Researcher: A helical glutamate on our target, the bacterial flagellar protein FlgN, pairs with both a lysine and an arginine of the starting nanobody.

The target is: MGHAHEILSHLEALLVELQQIAWQQRAALVALRVGAVEAMTARQQLLLQELHRWQEQMRECLEHIEHEAELRRRWERLKVQAAELRRLLQLNRFLAQRAQQHTAALLEILVPHGYLYNQQA

The starting binder is: QVQLQESGGGLVQPGGSLRLSCTASESYVEIKAMGWYRQISGKERELVARIVIGNGTTDYSDSVKGRFTITRDNTKNTVYLQMNSLKRGDTAVYYCNALVRDGLKLQSIWGQGTQVTVSS

The two are predicted to dock like this:
Amino acid sequence: MGHAHEILSHLEALLVELQQIAWQQRAALVALRVGAVEAMTARQQLLLQELHRWQEQMRECLEHIEHEAELRRRWERLKVQAAELRRLLQLNRFLAQRAQQHTAALLEILVPHGYLYNQQA
Amino acid sequence: QVQLQESGGGLVQPGGSLRLSCTASESYVEIKAMGWYRQISGKERELVARIVIGNGTTDYSDSVKGRFTITRDNTKNTVYLQMNSLKRGDTAVYYCNALVRDGLKLQSIWGQGTQVTVSS
Repeated sequence: MGHAHEILSHLEALLVELQQIAWQQRAALVALRVGAVEAMTARQQLLLQELHRWQEQMRECLEHIEHEAELRRRWERLKVQAAELRRLLQLNRFLAQRAQQHTAALLEILVPHGYLYNQQA
Repeated sequence: QVQLQESGGGLVQPGGSLRLSCTASESYVEIKAMGWYRQISGKERELVARIVIGNGTTDYSDSVKGRFTITRDNTKNTVYLQMNSLKRGDTAVYYCNALVRDGLKLQSIWGQGTQVTVSS
């Protein structure tokens, strides 16, 4: 019980950090501050790697999470949060067509299903 | 090195109230989330309440919703847990928890715990 809640708390805090960077990245893209965008992208990549490591630990708790109502609700809220981040990153990717990368793909690993990807361009 | 200072525990009658506080010591690290877990004797530690510092999002266990409120002092690294309508089942050791970013790693830091006893 407590261990799963700790894992979910790490995931949540990382998603909030990523969301904050995504908003800063959008502001830099609108202002055409290429160096700031590159620095934010580098930090984003590091946070996504940390998120992936916690996601792997969460896999060991998936069955427990699905059987406990409080954990399940918390996990569902995290999936919503991740989907909101994905939408922010998709817009940032559109704005940064000339910029080199990067990557909603890692975030999709965290939110493997239950979101309607088929409705997006 | 971050340390957590907890206060506010004690003995209270059913229906009473207590307010816990938790302050993170001075540090060069960023606090990303704070909250409380509790350990009822003979059971595993469980989440009570939590607040994410970046966006203010709060979460509560079902057993305390509507009775407990977590708040943050925006000018300090301090969070409070207001515990109202206390029940005998709330008797536990309450541990403050903080998630801190120290360089590239998020770390979980725990307080020593404070006893809350609800008894008539």

Modeller: That is target Glu17, meeting binder Lys32 and Arg101. Numbering is sequential along each chain, not an antibody scheme. Nearby, binder Leu99 and Leu106 rest against target His10, while binder Asp59 pairs with target Arg74 and Arg77. All structures and binding effects here are computed, not measured.

Researcher: Every swap is in the binder, and each step is compared with the best design so far. What does Arg50Asn/Thr57Tyr do?

Modeller: It is expected to help, and is carried forward. In CDR2, Asn50 gives up a hydrogen bond to target Ser9 and a salt bridge to target Glu12, but removes a positive charge beside target Arg74. Tyr57 lies against target Arg77, where threonine only grazed target Glu12. Either swap could be responsible.

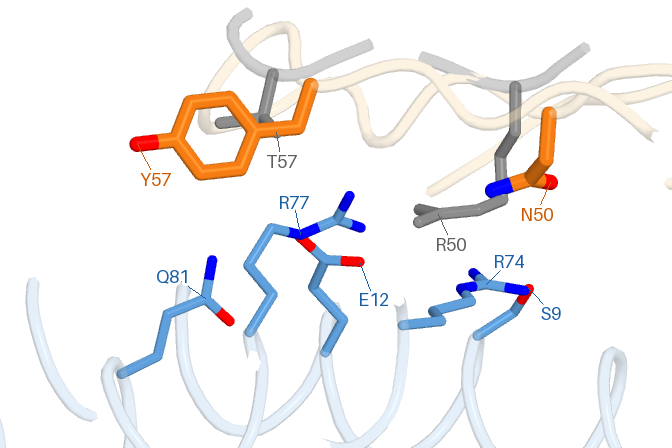
Arg50Asn/Thr57Tyr near target Ser9, Glu12, Arg74 and Arg77, with old side chains gray, new ones orange and target residues blue. Only one of the repeated predictions is pictured each time, with dashes for its possible hydrogen bonds; some don't hold up in repeat predictions, and the text doesn't count them.

Researcher: And Tyr57Ser/Arg101Lys/Lys105Asn/Leu106Phe?

Modeller: That is predicted to be very harmful. No reliable complex emerges, so the cause is uncertain. The swaps remove the ring against target Arg77 and alter CDR3, where Arg101 bridges target Glu17 and Glu50.

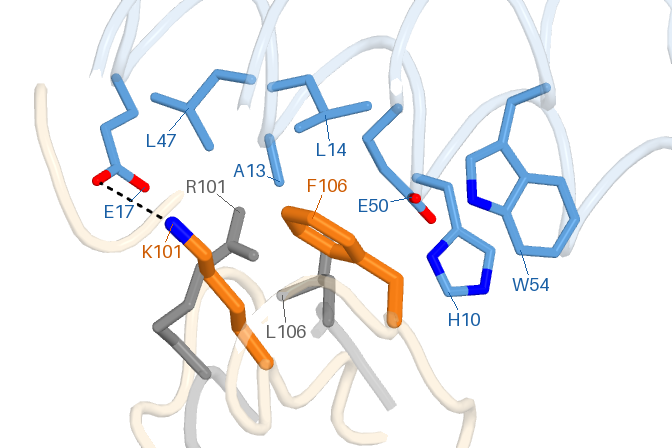
Leu106Phe and Arg101Lys near target His10, Leu14, Glu17 and Glu50.

Researcher: What about Asn50Asp/Gly54Glu/Arg101Lys/Leu106Arg?

Modeller: It is expected to hurt badly, leaving the binder's placement unclear. Leu106 normally covers target His10 and Leu14, a patch that may suit a charged side chain poorly.

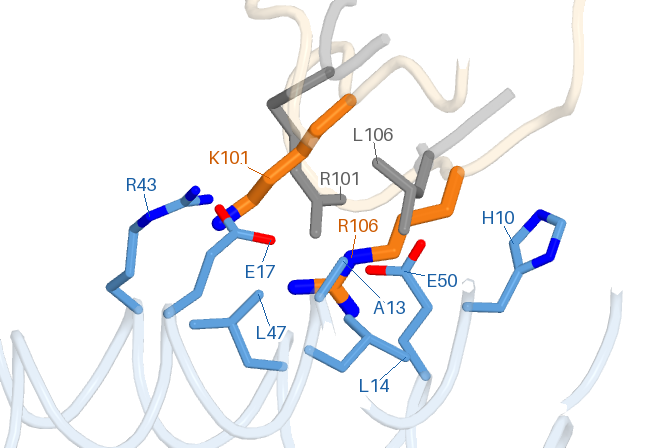
Leu106Arg and Arg101Lys, overlaid on the earlier pose, near target Leu14, Glu17 and Glu50.

Researcher: How does Asn50Ala/Thr58Gly/Asp59Thr/Leu106Ile fare?

Modeller: Severe harm is predicted, with no dependable structure. Neutral threonine cannot keep Asp59's salt bridges to target Arg74 and Arg77, and glycine may loosen CDR2.

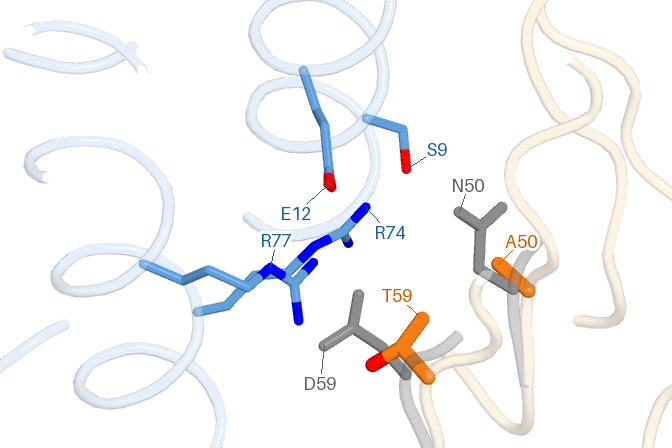
Asp59Thr and Asn50Ala, overlaid on the earlier pose, near target Arg74 and Arg77.

Researcher: Lys32Glu/Gly54Tyr/Tyr57Trp/Thr58Glu?

Modeller: This too is expected to hurt greatly. The new contacts are unresolved, but reversing Lys32's charge in CDR1 plausibly turns attraction to target Glu17 into repulsion.

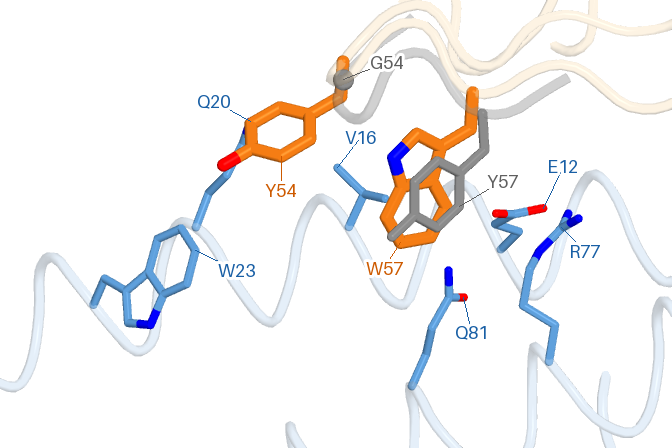
Tyr57Trp and Gly54Tyr, overlaid on the earlier pose, near target Val16, Gln20 and Arg77.

Researcher: What follows from Lys32Arg/Tyr57His/Arg101Tyr/Leu106Tyr?

Modeller: The step is predicted to be harmful. Arg32 keeps the bridge to target Glu17, and His57 and Tyr106 add hydrogen bonds to target Glu12 and Glu17. However, Tyr101 trades its predecessor's salt bridges for contact with target Leu47, which may outweigh those gains.

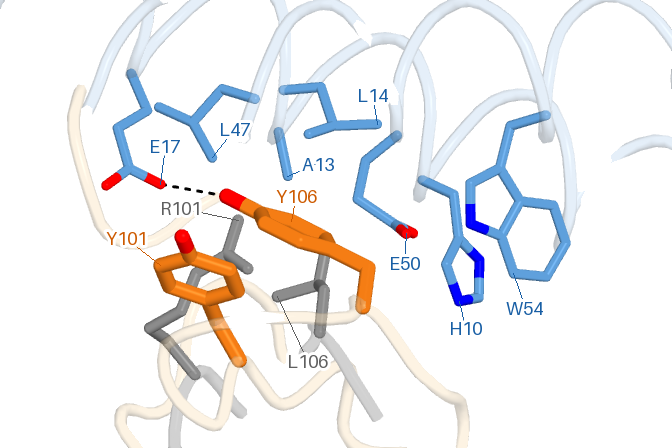
Leu106Tyr and Arg101Tyr near target Leu14, Glu17, Leu47 and Glu50.

Researcher: And Leu99Glu/Arg101Ile?

Modeller: They are predicted to be very harmful, and yield no trustworthy arrangement. Probably CDR3 is now mismatched: a charge replaces the leucine against target Ser9 and His10, while a hydrocarbon replaces the arginine between target glutamates.

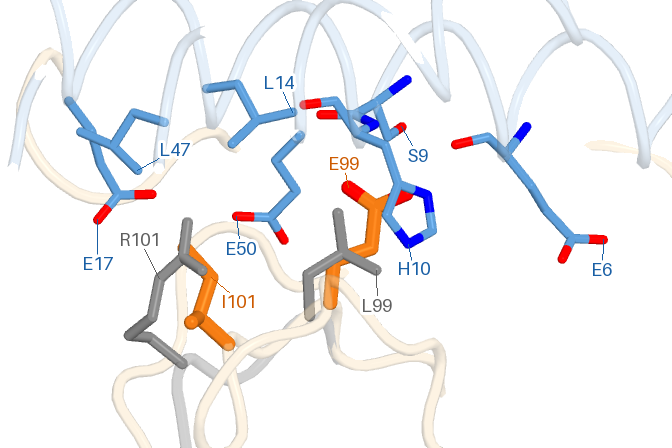
Leu99Glu/Arg101Ile, overlaid on the earlier pose, near target Ser9, His10, Glu17 and Glu50.

Researcher: What about Leu99Ile/Ser108Ala?

Modeller: It is predicted to be harmless, but brings no gain and is not kept. Ile99 preserves leucine's packing against target Ser9 and His10. Ala108 picks up target Glu6 as binder framework residue Tyr37 loses it.

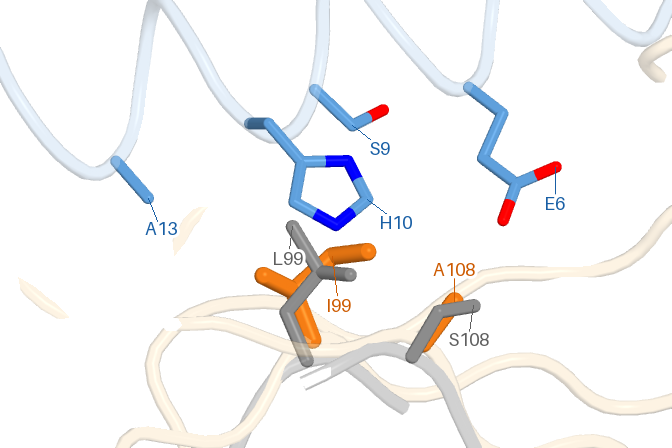
Leu99Ile/Ser108Ala near target Glu6, Ser9 and His10.

Researcher: Asn50Glu/Thr58Arg?

Modeller: The pair is expected to hurt severely, with no credible complex. The old side chains only skim target Ser9, Arg74 and Arg77, so their contacts do not explain it.

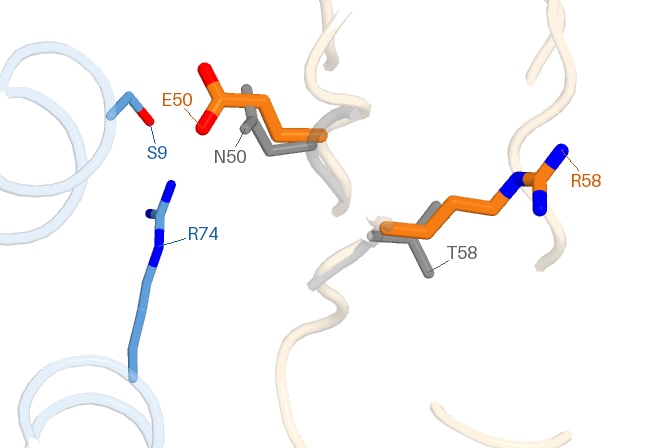
Asn50Glu/Thr58Arg, overlaid on the earlier pose, near target Ser9 and Arg74.

Researcher: How about Asn50Gly/Thr58Ala/Leu106Glu/Ser108His?

Modeller: Great harm is predicted, and the docking is uncertain. One possible cause is that Glu106 brings an acid to nonpolar target Leu14, close to acidic target Glu50.

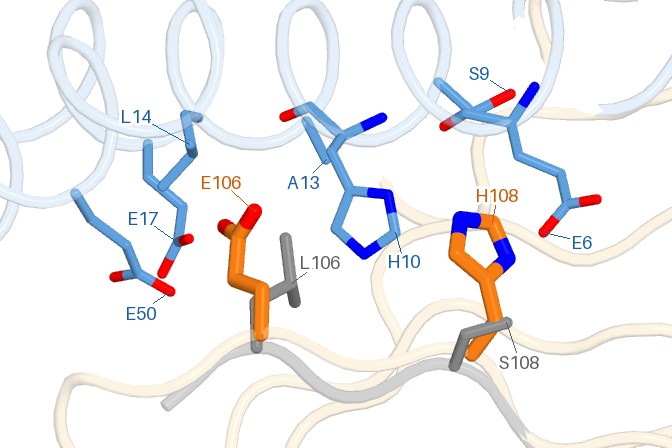
Leu106Glu and Ser108His, overlaid on the earlier pose, near target His10, Leu14 and Glu50.

Researcher: What does Val52Arg/Leu106Tyr do?

Modeller: It is expected to hurt badly. Arg52 adds a salt bridge to valine's contact with target Glu12, but approaches positive target Arg77. Tyr106 hydrogen-bonds to target Glu17 while leaving target His10, and binder Lys32 loses its salt bridge. The new bonds apparently fail to compensate.

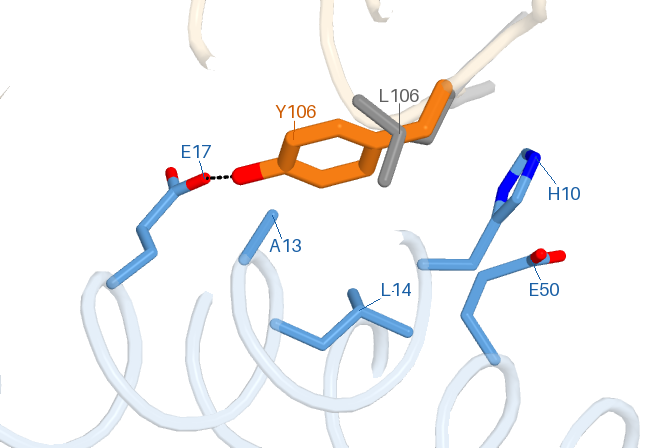
Leu106Tyr near target His10, Ala13, Leu14 and Glu17.

Researcher: And Val52Thr/Arg101Ser/Leu104Gln/Leu106Tyr?

Modeller: That combination is predicted to be neutral, and is set aside. Arg101's bridges disappear, but Ser101 and Gln104 hydrogen-bond to target Arg43, Tyr106 bonds to target Glu17, and binder Lys105 pairs with target Glu50. This new CDR3 network may replace what is lost.

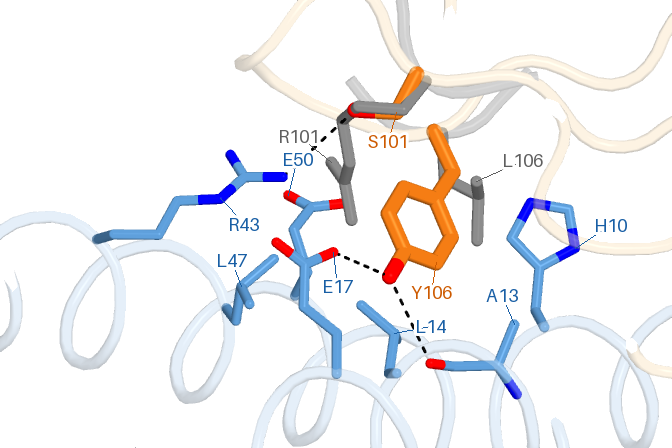
Leu106Tyr and Arg101Ser near target Glu17, Arg43 and Glu50.

Researcher: What about Ala33Ile/Asn50Arg/Val52Ile/Asp102Leu?

Modeller: It is predicted to be helpful, and becomes the best design so far. Ile33 reaches target Ser9, where alanine had no lasting contact. Arg50 regains its bonds to target Ser9 and Glu12, despite nearby target arginines. Ile52 stays against target Glu12, and position 102 still has no stable partner. Closer packing and restored polar bonds may both contribute.

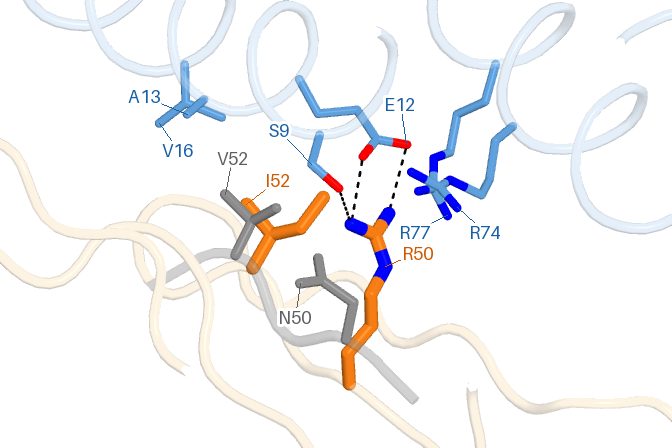
Asn50Arg and Val52Ile near target Ser9, Glu12 and Arg74.

Researcher: From there, Arg50Tyr/Thr58Trp/Lys105Tyr/Leu106Trp?

Modeller: These are expected to hurt greatly. Tyr50 exchanges the bonds to target Ser9 and Glu12 for one to target Arg77. Trp106, perhaps too bulky, keeps target Ala13 but loses target His10 and Leu14. The other new rings find no consistent contact.

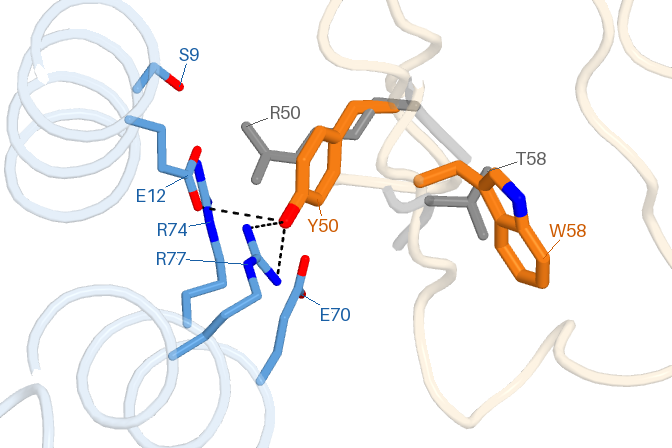
Arg50Tyr and Thr58Trp near target Ser9, Glu12, Arg74 and Arg77.

Researcher: Asp59Gln/Leu99Met?

Modeller: Harm is predicted. Met99 packs much as leucine does, whereas Gln59 gains a hydrogen bond to target Glu12 but loses the salt bridge to target Arg77. The missing charge is the likelier cause, although binder Ile33 and Ile52 also lose contacts.

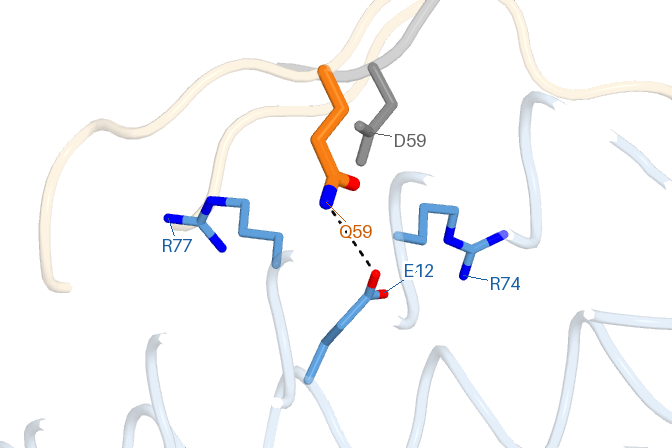
Asp59Gln near target Glu12, Arg74 and Arg77.

Researcher: How does Ile52Val/Thr58Ile/Leu104Gly/Lys105Glu fare?

Modeller: It is predicted to be harmless, and is not adopted. Val52 slips away from target Glu12, and the other positions only brush the target beforehand, which probably explains their tolerance.

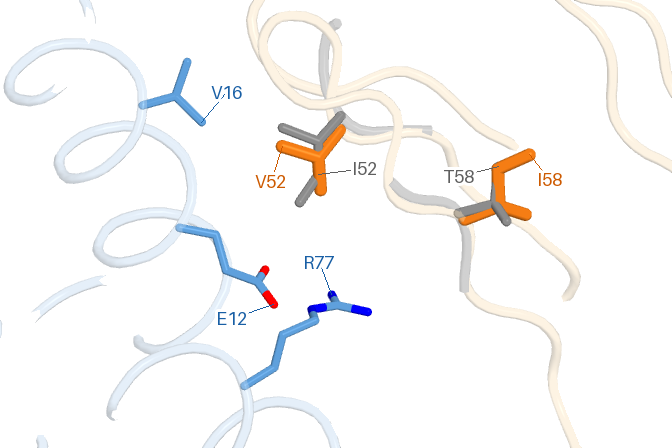
Ile52Val and Thr58Ile near target Glu12, Val16 and Arg77.

Researcher: And Ile33Thr/Tyr57Leu/Arg101Leu/Leu106Phe?

Modeller: This step is expected to hurt severely, with no settled placement. Every replaced residue touches the target, and Leu101 cannot bridge target Glu17 and Glu50, so several losses may add up.

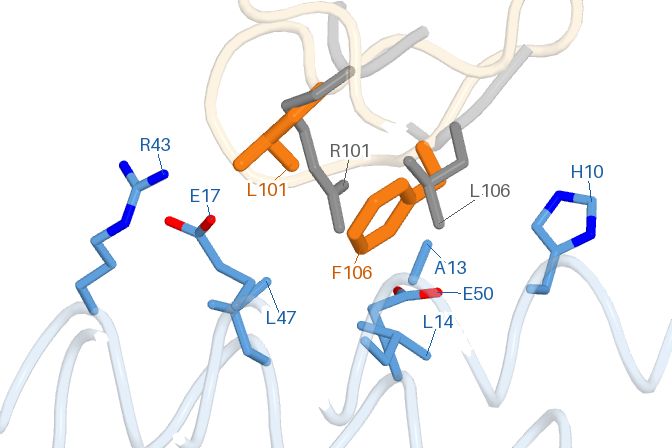
Leu106Phe and Arg101Leu near target His10, Leu14, Glu17 and Glu50.

Researcher: What about Ile52Leu/Gly54Leu/Thr58Ile/Leu99Phe?

Modeller: It is predicted to be harmful. Leu52 moves from target Glu12 to Val16, Leu54 covers target Val16, Gln19 and Gln20, and Phe99 adds target Ala13. Binder Ile33 loses target Ser9, possibly through crowding, but the contacts give no clear explanation.

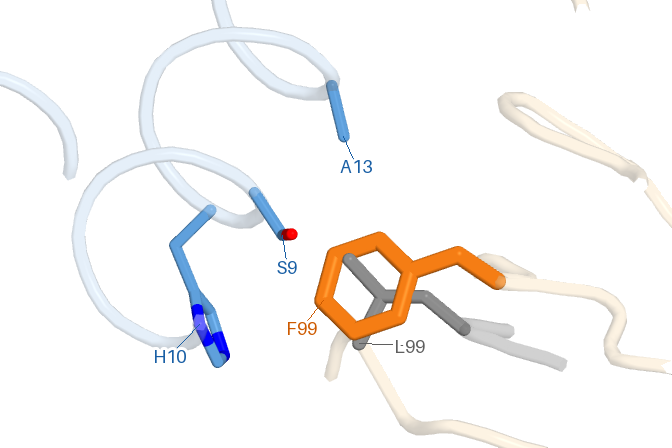
Leu99Phe near target Ser9, His10 and Ala13.

Researcher: Which design is best overall?

Modeller: The one carrying Ala33Ile/Val52Ile/Thr57Tyr/Asp102Leu, with the original Arg50 restored. It is predicted to improve on the start, and its interface is modelled with confidence.

Its sequence is: QVQLQESGGGLVQPGGSLRLSCTASESYVEIKIMGWYRQISGKERELVARIIIGNGYTDYSDSVKGRFTITRDNTKNTVYLQMNSLKRGDTAVYYCNALVRLGLKLQSIWGQGTQVTVSS

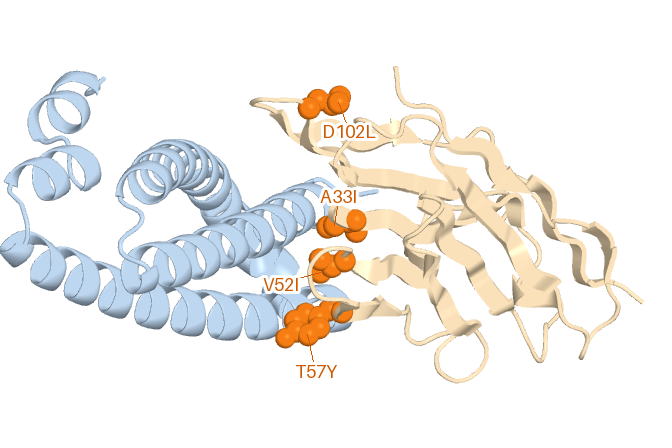
The final complex, with the target pale blue, the binder pale orange and side chains that differ from the start as orange spheres.

Researcher: So what does this target want from a binder?

Modeller: The predictions favor matched charges around compact nonpolar packing. Binder Lys32 and Arg101 supply positive charge to target Glu17, with Arg101 also reaching target Glu50. Binder Asp59 and Asp62 supply negative charge to target Arg77 and Arg73. Binder positions 99 and 106 suit leucine-sized side chains against the target helix from Ser9 to Leu14. Binder Tyr57 on target Arg77, and binder Ile33 and Arg50 around target Ser9 and Glu12, belong to the favored combination, though none is tested alone.

The predictions disfavor charges at binder positions 99 and 106, an acid at 32, neutralizing 59, and removing Arg101 without replacement polar contacts. These are inferences from combined swaps. Peripheral binder positions 104 and 105 can tolerate change, but adding bulk for extra contact does not reliably help.